The starting design was a 79-residue minibinder, made of three helices and a short strand, set against a GNAT family acetyltransferase from Alcanivoracaceae. The structures described here are computer models, and every effect on binding is likewise a prediction, not a measurement.

Target sequence, possibly one domain of the protein: MTASFVIESFSRAQHDRSAFDCGVPVLNHYIQRQVSSDIRRNLARCTVAVRAERPTQLAGYYTLSAHSVEADLLPESLSQSPYPSVPAVLIGRLAVCQSCQGQALGVQLVVSALRKSLRLHEELGIQLVVVDPLGEEVVAFYERFGFQEFSGGRLLLSLKTVKRALAE

Starting binder sequence: MKKKKKTANERLEEYFDPLKDKKKKKKHARLFLKQFLKDFDKQVKETGGDRFDTEEVEKLMDKALEIFMKEYEKELKKQ

Backbone model:
């Protein structure tokens, strides 16, 4: 049987985060202990994946936050703003439970984040998606989607690039 | 004879991740993103939301990877 996942907004009333384990303690701690405060304070929004047959059990998550990037930090090919900062969306965290790894869920979560960023782009004037990866292996994962390094290990992807990919 | 088939991730690690030409790497990443994003978007709309089967997503990844590999080999022959 193939696993089925549902991607939806985090709900404290529905989702059980206590046993979530992606193998990275800081990411486990975040979803278990910190994410509700960030949501309440409007610092982040959290999207989760659950198995369809176990809708309370988290399989993965990511967060999105409003962000801005100093124009001076951007590659010249992207630095066309007359303003000192460029509006962005931050994928602050992205994690997949160990038992669900190897099933392309990480790819699905990134695509979900990009689609949501495109919807926001239609309403808020956002140019970039930014990630802060927690290691070199994670950098390689994001580079497969066209993210590129721009400052201090941070990665970006232009939403113009994402829109162009969908139009072709 | 049935041999273990490399996953899409394993093939990306073998062929994509070691690419040193940044311009070509960026180009091929965009081709992969284009194909996968289009196919994934279609599948999500057909299910009425954000529900998906892992096997279906892996098929989409394999399809996008085959397109990438075909274009990559085409580029090598032009050199």
């Amino acid at each position: 049987m193939t696993a089925s996942f549902v991607i939806e907004s985090f709900s404290r009333a529905q989702h059980d985060r206590s046993a979530f384990d992606c193998g990275v303690p800081v990411l486990n701690h975040y979803i278990q202990r910190q994410v509700s405060s960030d949501i309440r304070r409007n610092l982040a929004r959290c999207t989760v994946a659950v198995r369809a047959e176990r809708p309370t059990q988290l399989a993965g998550y990511y967060t999105l936050s409003a962000h801005s990037v100093e124009a001076d930090l951007l590659p010249e090919s992207l630095s066309q703003s007359p303003y000192p900062s460029v509006p962005a969306v931050l994928i602050g965290r992205l994690a997949v439970c160990q038992s669900c790894q190897g099933q392309a869920l990480g790819v699905q979560l990134v695509v979900s984040a990009l689609r949501k960023s495109l919807r926001l782009h239609e309403e808020l004037g956002i140019q970039l998606v930014v990630v802060d990866p927690l290691g070199e292996e994670v950098v390689a994962f994001y580079e497969r989607f066209g993210f590129q390094e721009f400052s201090g290990g941070r990665l970006l992807l232009s939403l113009k690039t994402v829109k162009r990919a969908l139009a072709e | 004879m049935k041999k273990k088939k490399k996953t899409a991730n394993e093939r990306l690690e073998e062929y994509f991740d070691p690419l040193k030409d940044k311009k070509k790497k960026k180009k091929h990443a965009r081709l992969f993103l284009k194909q996968f994003l289009k196919d994934f978007d279609k599948q999500v709309k057909e299910t009425g939301g954000d529900r998906f089967d892992t096997e279906e997503v892996e098929k989409l990844m394999d399809k996008a990877l085959e397109i990438f590999m075909k274009e990559y080999e085409k580029e090598l022959k032009k050199q």

The binder's first helix lay against the target's E143 and R144, with binder residues E13 and D17 forming salt bridges to the arginine. Its second helix laid L33, F36, L37 and F40 across a largely nonpolar surface that included the target's V107, V111, F145 and L166. On either side of this patch, binder K25 paired with target E143 and binder D41 with target R115. Binder residues 50 to 54 ran along the target's N-terminal segment, making backbone hydrogen bonds to its A3, F5 and I7, while the third helix rested on the target's Q103, A104, V107 and Q108.

All mutations were in the binder, and each mutant was built from and compared with the running best, initially the starting design.

## Mutant 1: K38Y/F52L

With K38Y/F52L, computed binding went down. In the second helix, K38 had only grazed the target's A165, L166 and E168. In the strand, F52 had made a backbone hydrogen bond to target F5 and packed against target I7 and Q108. Leucine can keep such a bond but offers less packing surface, a possible cost. The mutant could not be placed reliably, however, and neither mutation can be blamed alone.

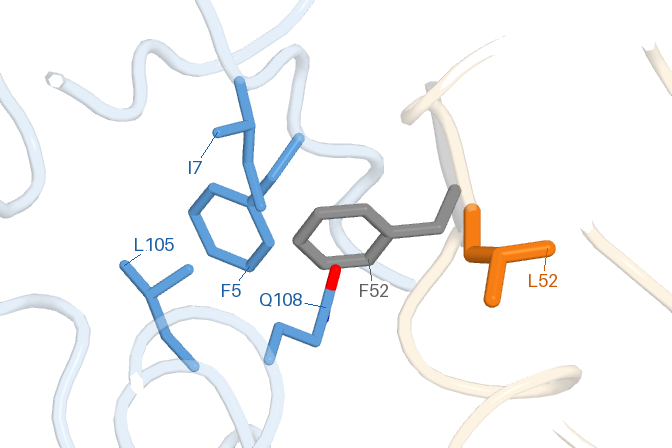
F52L beside the target's F5, I7, L105 and Q108, with the old side chain in gray, the new one in orange and target residues in blue. The close-ups each come from a single predicted structure, whose polar contacts are dashed; the description keeps to bonds found in a majority of the models.

## Mutant 2: E58D

E58D lowered computed binding. E58, in the third helix, had made only glancing contact with the target's G102, Q103 and A104, and the mutant's position was uncertain. These contacts do not explain the loss. Aspartate keeps the charge but favors helices less than glutamate does, which may have mattered.

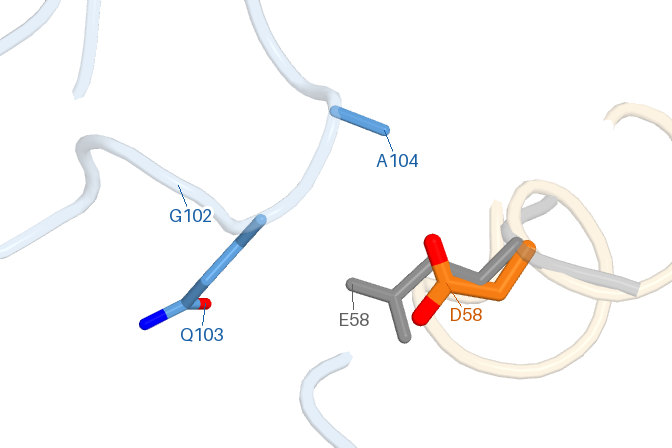
E58D near the target's G102, Q103 and A104.

## Mutant 3: E13K

Computed binding was essentially unchanged by E13K. The first helix lost the salt bridge from E13 to target R144, but the lysine packed against that arginine, and binder F32 gained contact with target F145. The bridge was apparently dispensable, or the new packing offset it. The mutation was not kept.

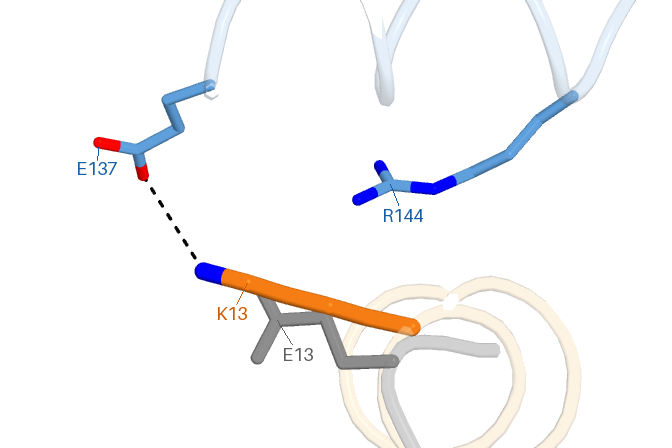
E13K with the target's E137 and R144.

## Mutant 4: K25Y

K25Y brought computed binding down. From the second helix, K25 had formed a salt bridge with target E143, which a neutral tyrosine cannot replace. No dependable model of the complex emerged, but the loss of this charge pair is a reasonable explanation.

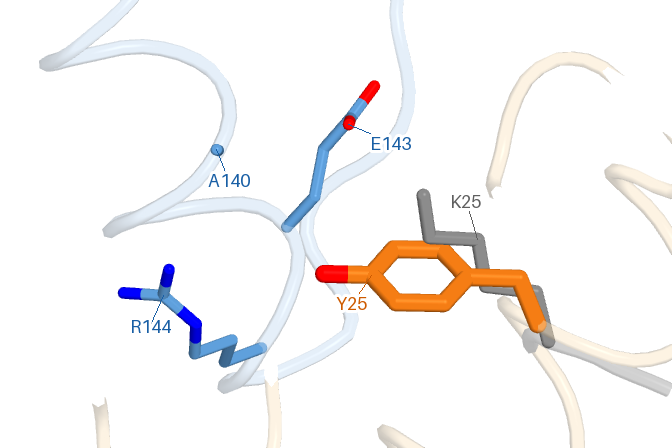
K25Y near the target's A140, E143 and R144.

## Mutant 5: D17S/F32Y

For D17S/F32Y, computed binding fell. D17 in the first helix had formed a salt bridge with target R144, which F32 in the second only brushed. Serine removed the charge, and tyrosine added a hydroxyl that would need a partner if buried. Either could have contributed, and the mutant's placement was too doubtful to show which.

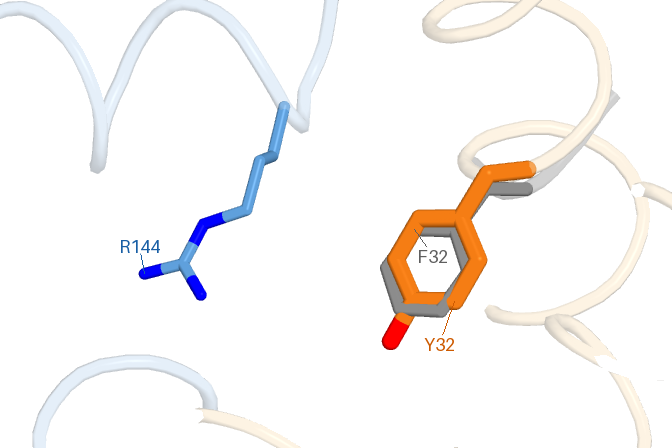
F32Y beside the target's R144.

## Mutant 6: A29G

A29G raised computed binding and became the running best. A29, in the second helix, had lightly touched the target's E143, R144 and G146; glycine did the same and also brushed F145. The larger changes were among its neighbors. Binder K25 now packed on target E143, K26 packed on target Q148, and R30 hydrogen-bonded to that glutamine, although E13 lost its bridge to target R144. Glycine usually destabilizes a helix, but removing the methyl group may have let this one settle more snugly against the target.

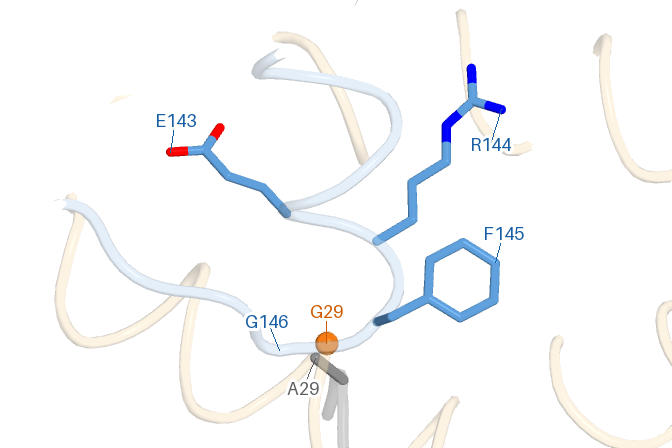
A29G facing the target's E143, R144, F145 and G146.

## Mutant 7: L37Q

Computed binding dropped sharply with L37Q. L37 had packed against the target's V111 and L166 from the middle of the second helix, and the mutant found no convincing fit. Glutamine is similar in size but polar. Burying its amide would strip away water with little hydrogen bonding in return, which probably accounts for the loss.

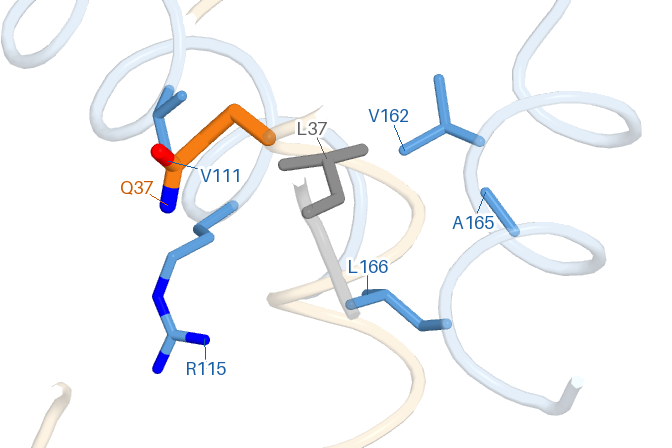
L37Q, laid onto the earlier design's pose, among the target's V111, R115, V162, A165 and L166.

## Mutant 8: D17F/E55I

D17F/E55I sent computed binding far down. D17 had paired with target R144, while E55, in the third helix, had hydrogen-bonded to and packed on target T2. Neither nonpolar replacement could make those polar interactions, and the complex was poorly defined. Both mutants that removed D17 fared worse, but each carried a second mutation, so its importance was only suggested.

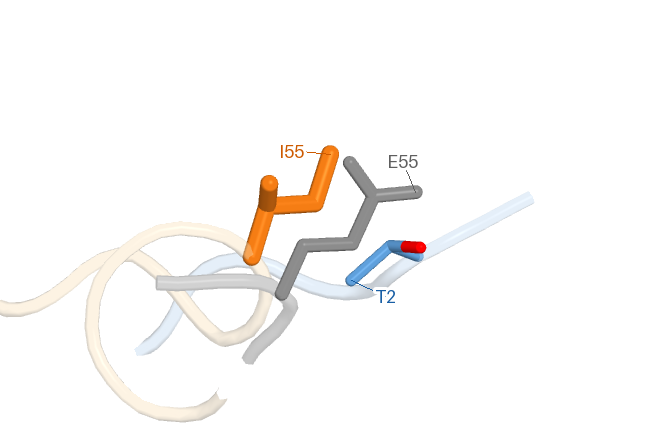
E55I next to the target's T2.

## Mutant 9: K25D/D53T

A large fall in computed binding followed K25D/D53T. K25 had packed on target E143 and formed a salt bridge with it, so aspartate would set like charges together, a likely penalty consistent with K25Y. In the strand, D53 had packed on target T2 and hydrogen-bonded to target S4. With no trustworthy model of the mutant and two mutations at once, threonine's share remained unknown.

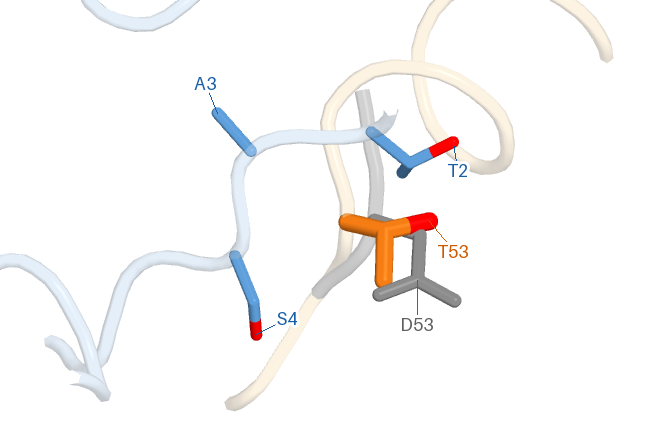
D53T alongside the target's T2, A3 and S4.

## Mutant 10: V44I

V44I left computed binding about where it was. V44, in the second helix, had just reached target R115, and the larger isoleucine packed against it. Binder K22 also gained a salt bridge with target E149. The added contacts brought no clear benefit, and valine was retained.

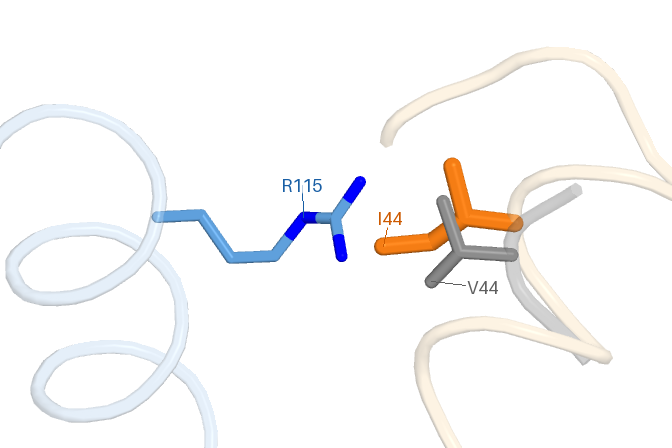
V44I against the target's R115.

## Mutant 11: D53S

With D53S, computed binding went up, giving a new running best. Serine gave up the aspartate's hydrogen bond to target S4 and packing on target T2, and only skimmed that segment. Nearby, binder T54 gained a hydrogen bond to the backbone of target Q103 and R51 packed on target A52, while binder F52 lost its packing on target I7 and Q108. The smaller side chain may have let the strand shift favorably, though this mixed exchange does not clearly explain the gain.

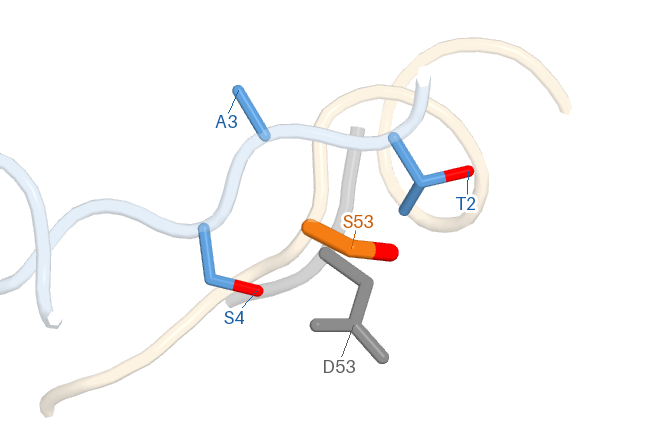
D53S by the target's T2, A3 and S4.

## Mutant 12: R51F

R51F cut computed binding steeply. From the strand, R51 had packed against the target's V6 and A52. Although those partners are nonpolar, the phenylalanine mutant had no well-defined position on the target. The site may suit a flexible chain with a water-soluble tip better than a rigid ring.

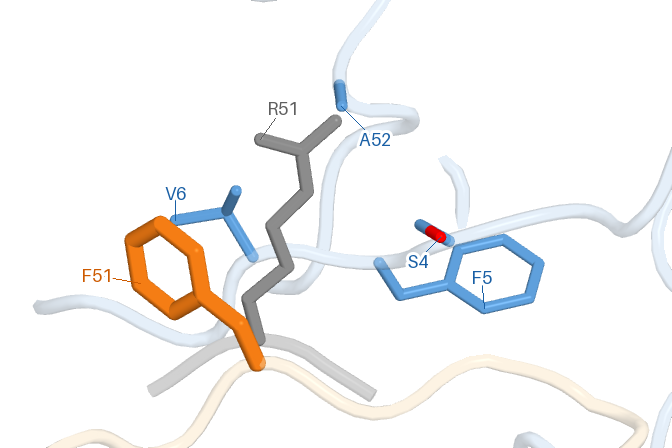
R51F near the target's S4, F5, V6 and A52.

## Mutant 13: S53G

Computed binding went down a long way with S53G. Serine had been in only faint contact with the target's T2, A3 and S4, so lost contacts hardly explain the result. The mutant's placement was unreliable, but glycine may have made the strand too flexible to pair well. The benefit of D53S was therefore not simply a matter of smaller being better.

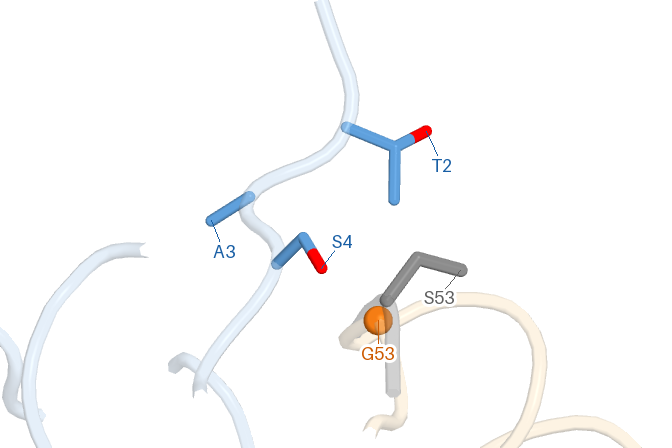
S53G next to the target's T2, A3 and S4.

## Mutant 14: K34F

K34F reduced computed binding. In the running best, K34 of the second helix packed on the target's A165 and E168 and formed a salt bridge with the latter. Phenylalanine instead packed among the target's L157, T161, V162 and A165. Binder E13, K26 and R30 picked up contacts, but L12, F16 and R30 lost their packing on the target's R144, E143 and T161, respectively. The new nonpolar surface seems not to have repaid the lost charge pair and the disturbance elsewhere.

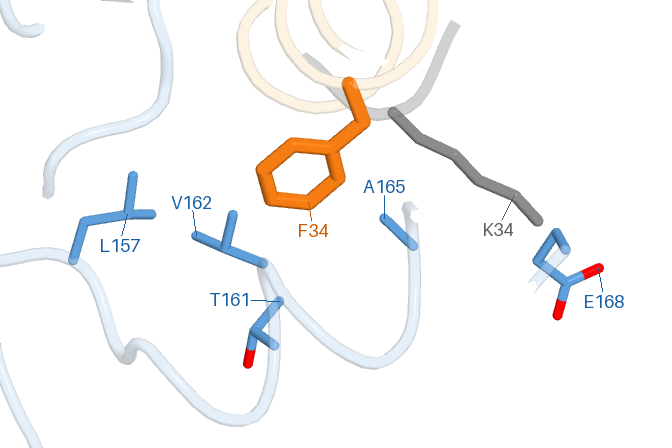
K34F among the target's L157, T161, V162, A165 and E168.

## Mutant 15: D50E

Computed binding rose with D50E, which became the running best. In the loop before the strand, D50 had been making only a backbone hydrogen bond to target I7. Glutamate kept that bond, packed on the target's I7 and S112, hydrogen-bonded to S112 and formed a salt bridge with target R115. Binder L37 also gained packing on R115, while R51 lost contact with target A52. One extra methylene apparently brought the same charge within reach of new partners.

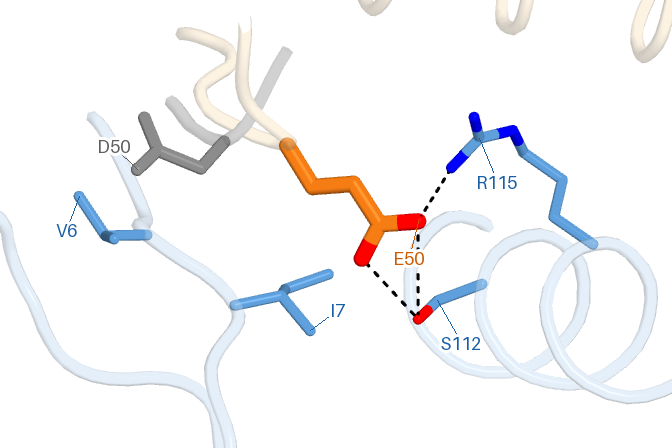
D50E with the target's V6, I7, S112 and R115.

## Mutant 16: L12T/F32L

L12T/F32L produced a steep decline in computed binding. L12 of the first helix had packed on target R144, and F32 of the second on target F145. Both replacements were smaller, and threonine is also less suited to a helix. Thinner packing is a plausible cause, but the complex was not modelled with confidence and the two effects could not be separated.

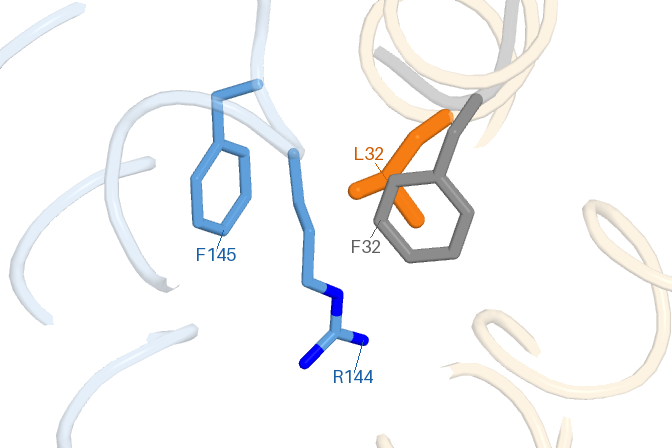
F32L beside the target's R144 and F145.

## Mutant 17: L12F/R51E

L12F/R51E increased computed binding and was adopted as the running best. The contacts kept their partners: F12 packed on target R144 as leucine had, and E51 on target V6 as arginine had. An aromatic ring can interact favorably with arginine, and glutamate preserves a flexible chain with a charged tip. Both are plausible fits, but neither mutation was tested alone.

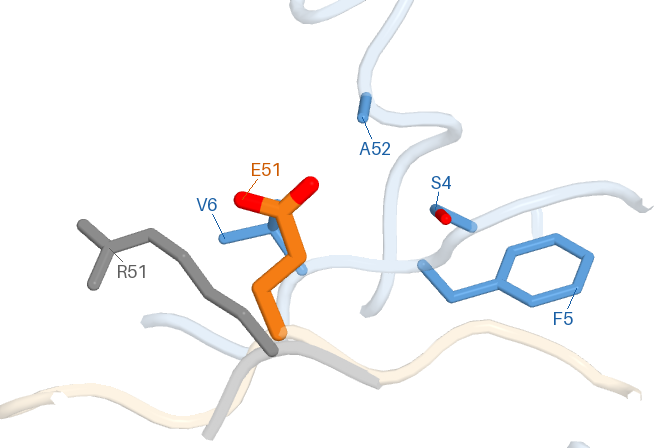
R51E near the target's S4, F5, V6 and A52.

## What the predictions favor

The best design overall carried L12F/A29G/D50E/R51E/D53S. Its computed binding was far above that of the starting design, and its interface was modelled with confidence.

Final binder sequence: MKKKKKTANERFEEYFDPLKDKKKKKKHGRLFLKQFLKDFDKQVKETGGEEFSTEEVEKLMDKALEIFMKEYEKELKKQ

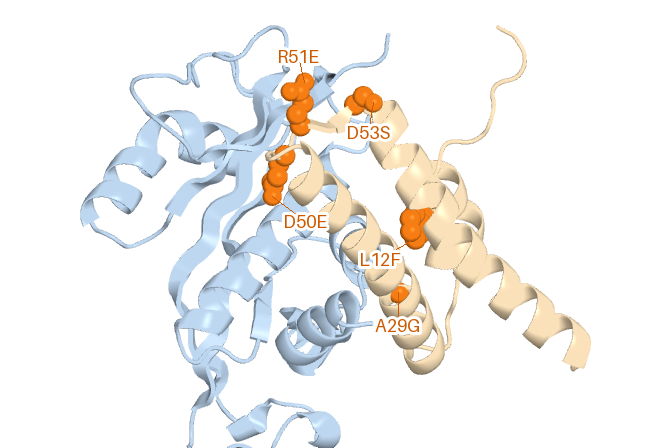
The whole final complex, with the target in pale blue, the binder in pale orange and the side chains that differ from the start as orange spheres.

The predictions favor a nonpolar face on the binder's second helix. F32, L33, F36, L37 and F40 covered the surface formed by the target's V107, V111, F145 and L166, and a polar side chain at binder position 37 is best avoided. Glycine was preferred to alanine at position 29, where the helix passed the target's E143 to G146.

Around this face, the predictions favor complementary charges: binder K25 for target E143, K34 for target E168, and D41 and the longer E50 for target R115. Aromatic replacements for either lysine lowered computed binding. Target R144 was met by large nonpolar side chains at binder positions 12 and 16 and by an acid at 17, although the evidence for 12 and 17 came only from double mutants.

Along the target's N-terminal strand, the favored design kept backbone hydrogen bonds from binder positions 50, 52 and 54. Position 51 accepted flexible side chains of either charge but not phenylalanine, and position 53 did best with serine and poorly with glycine.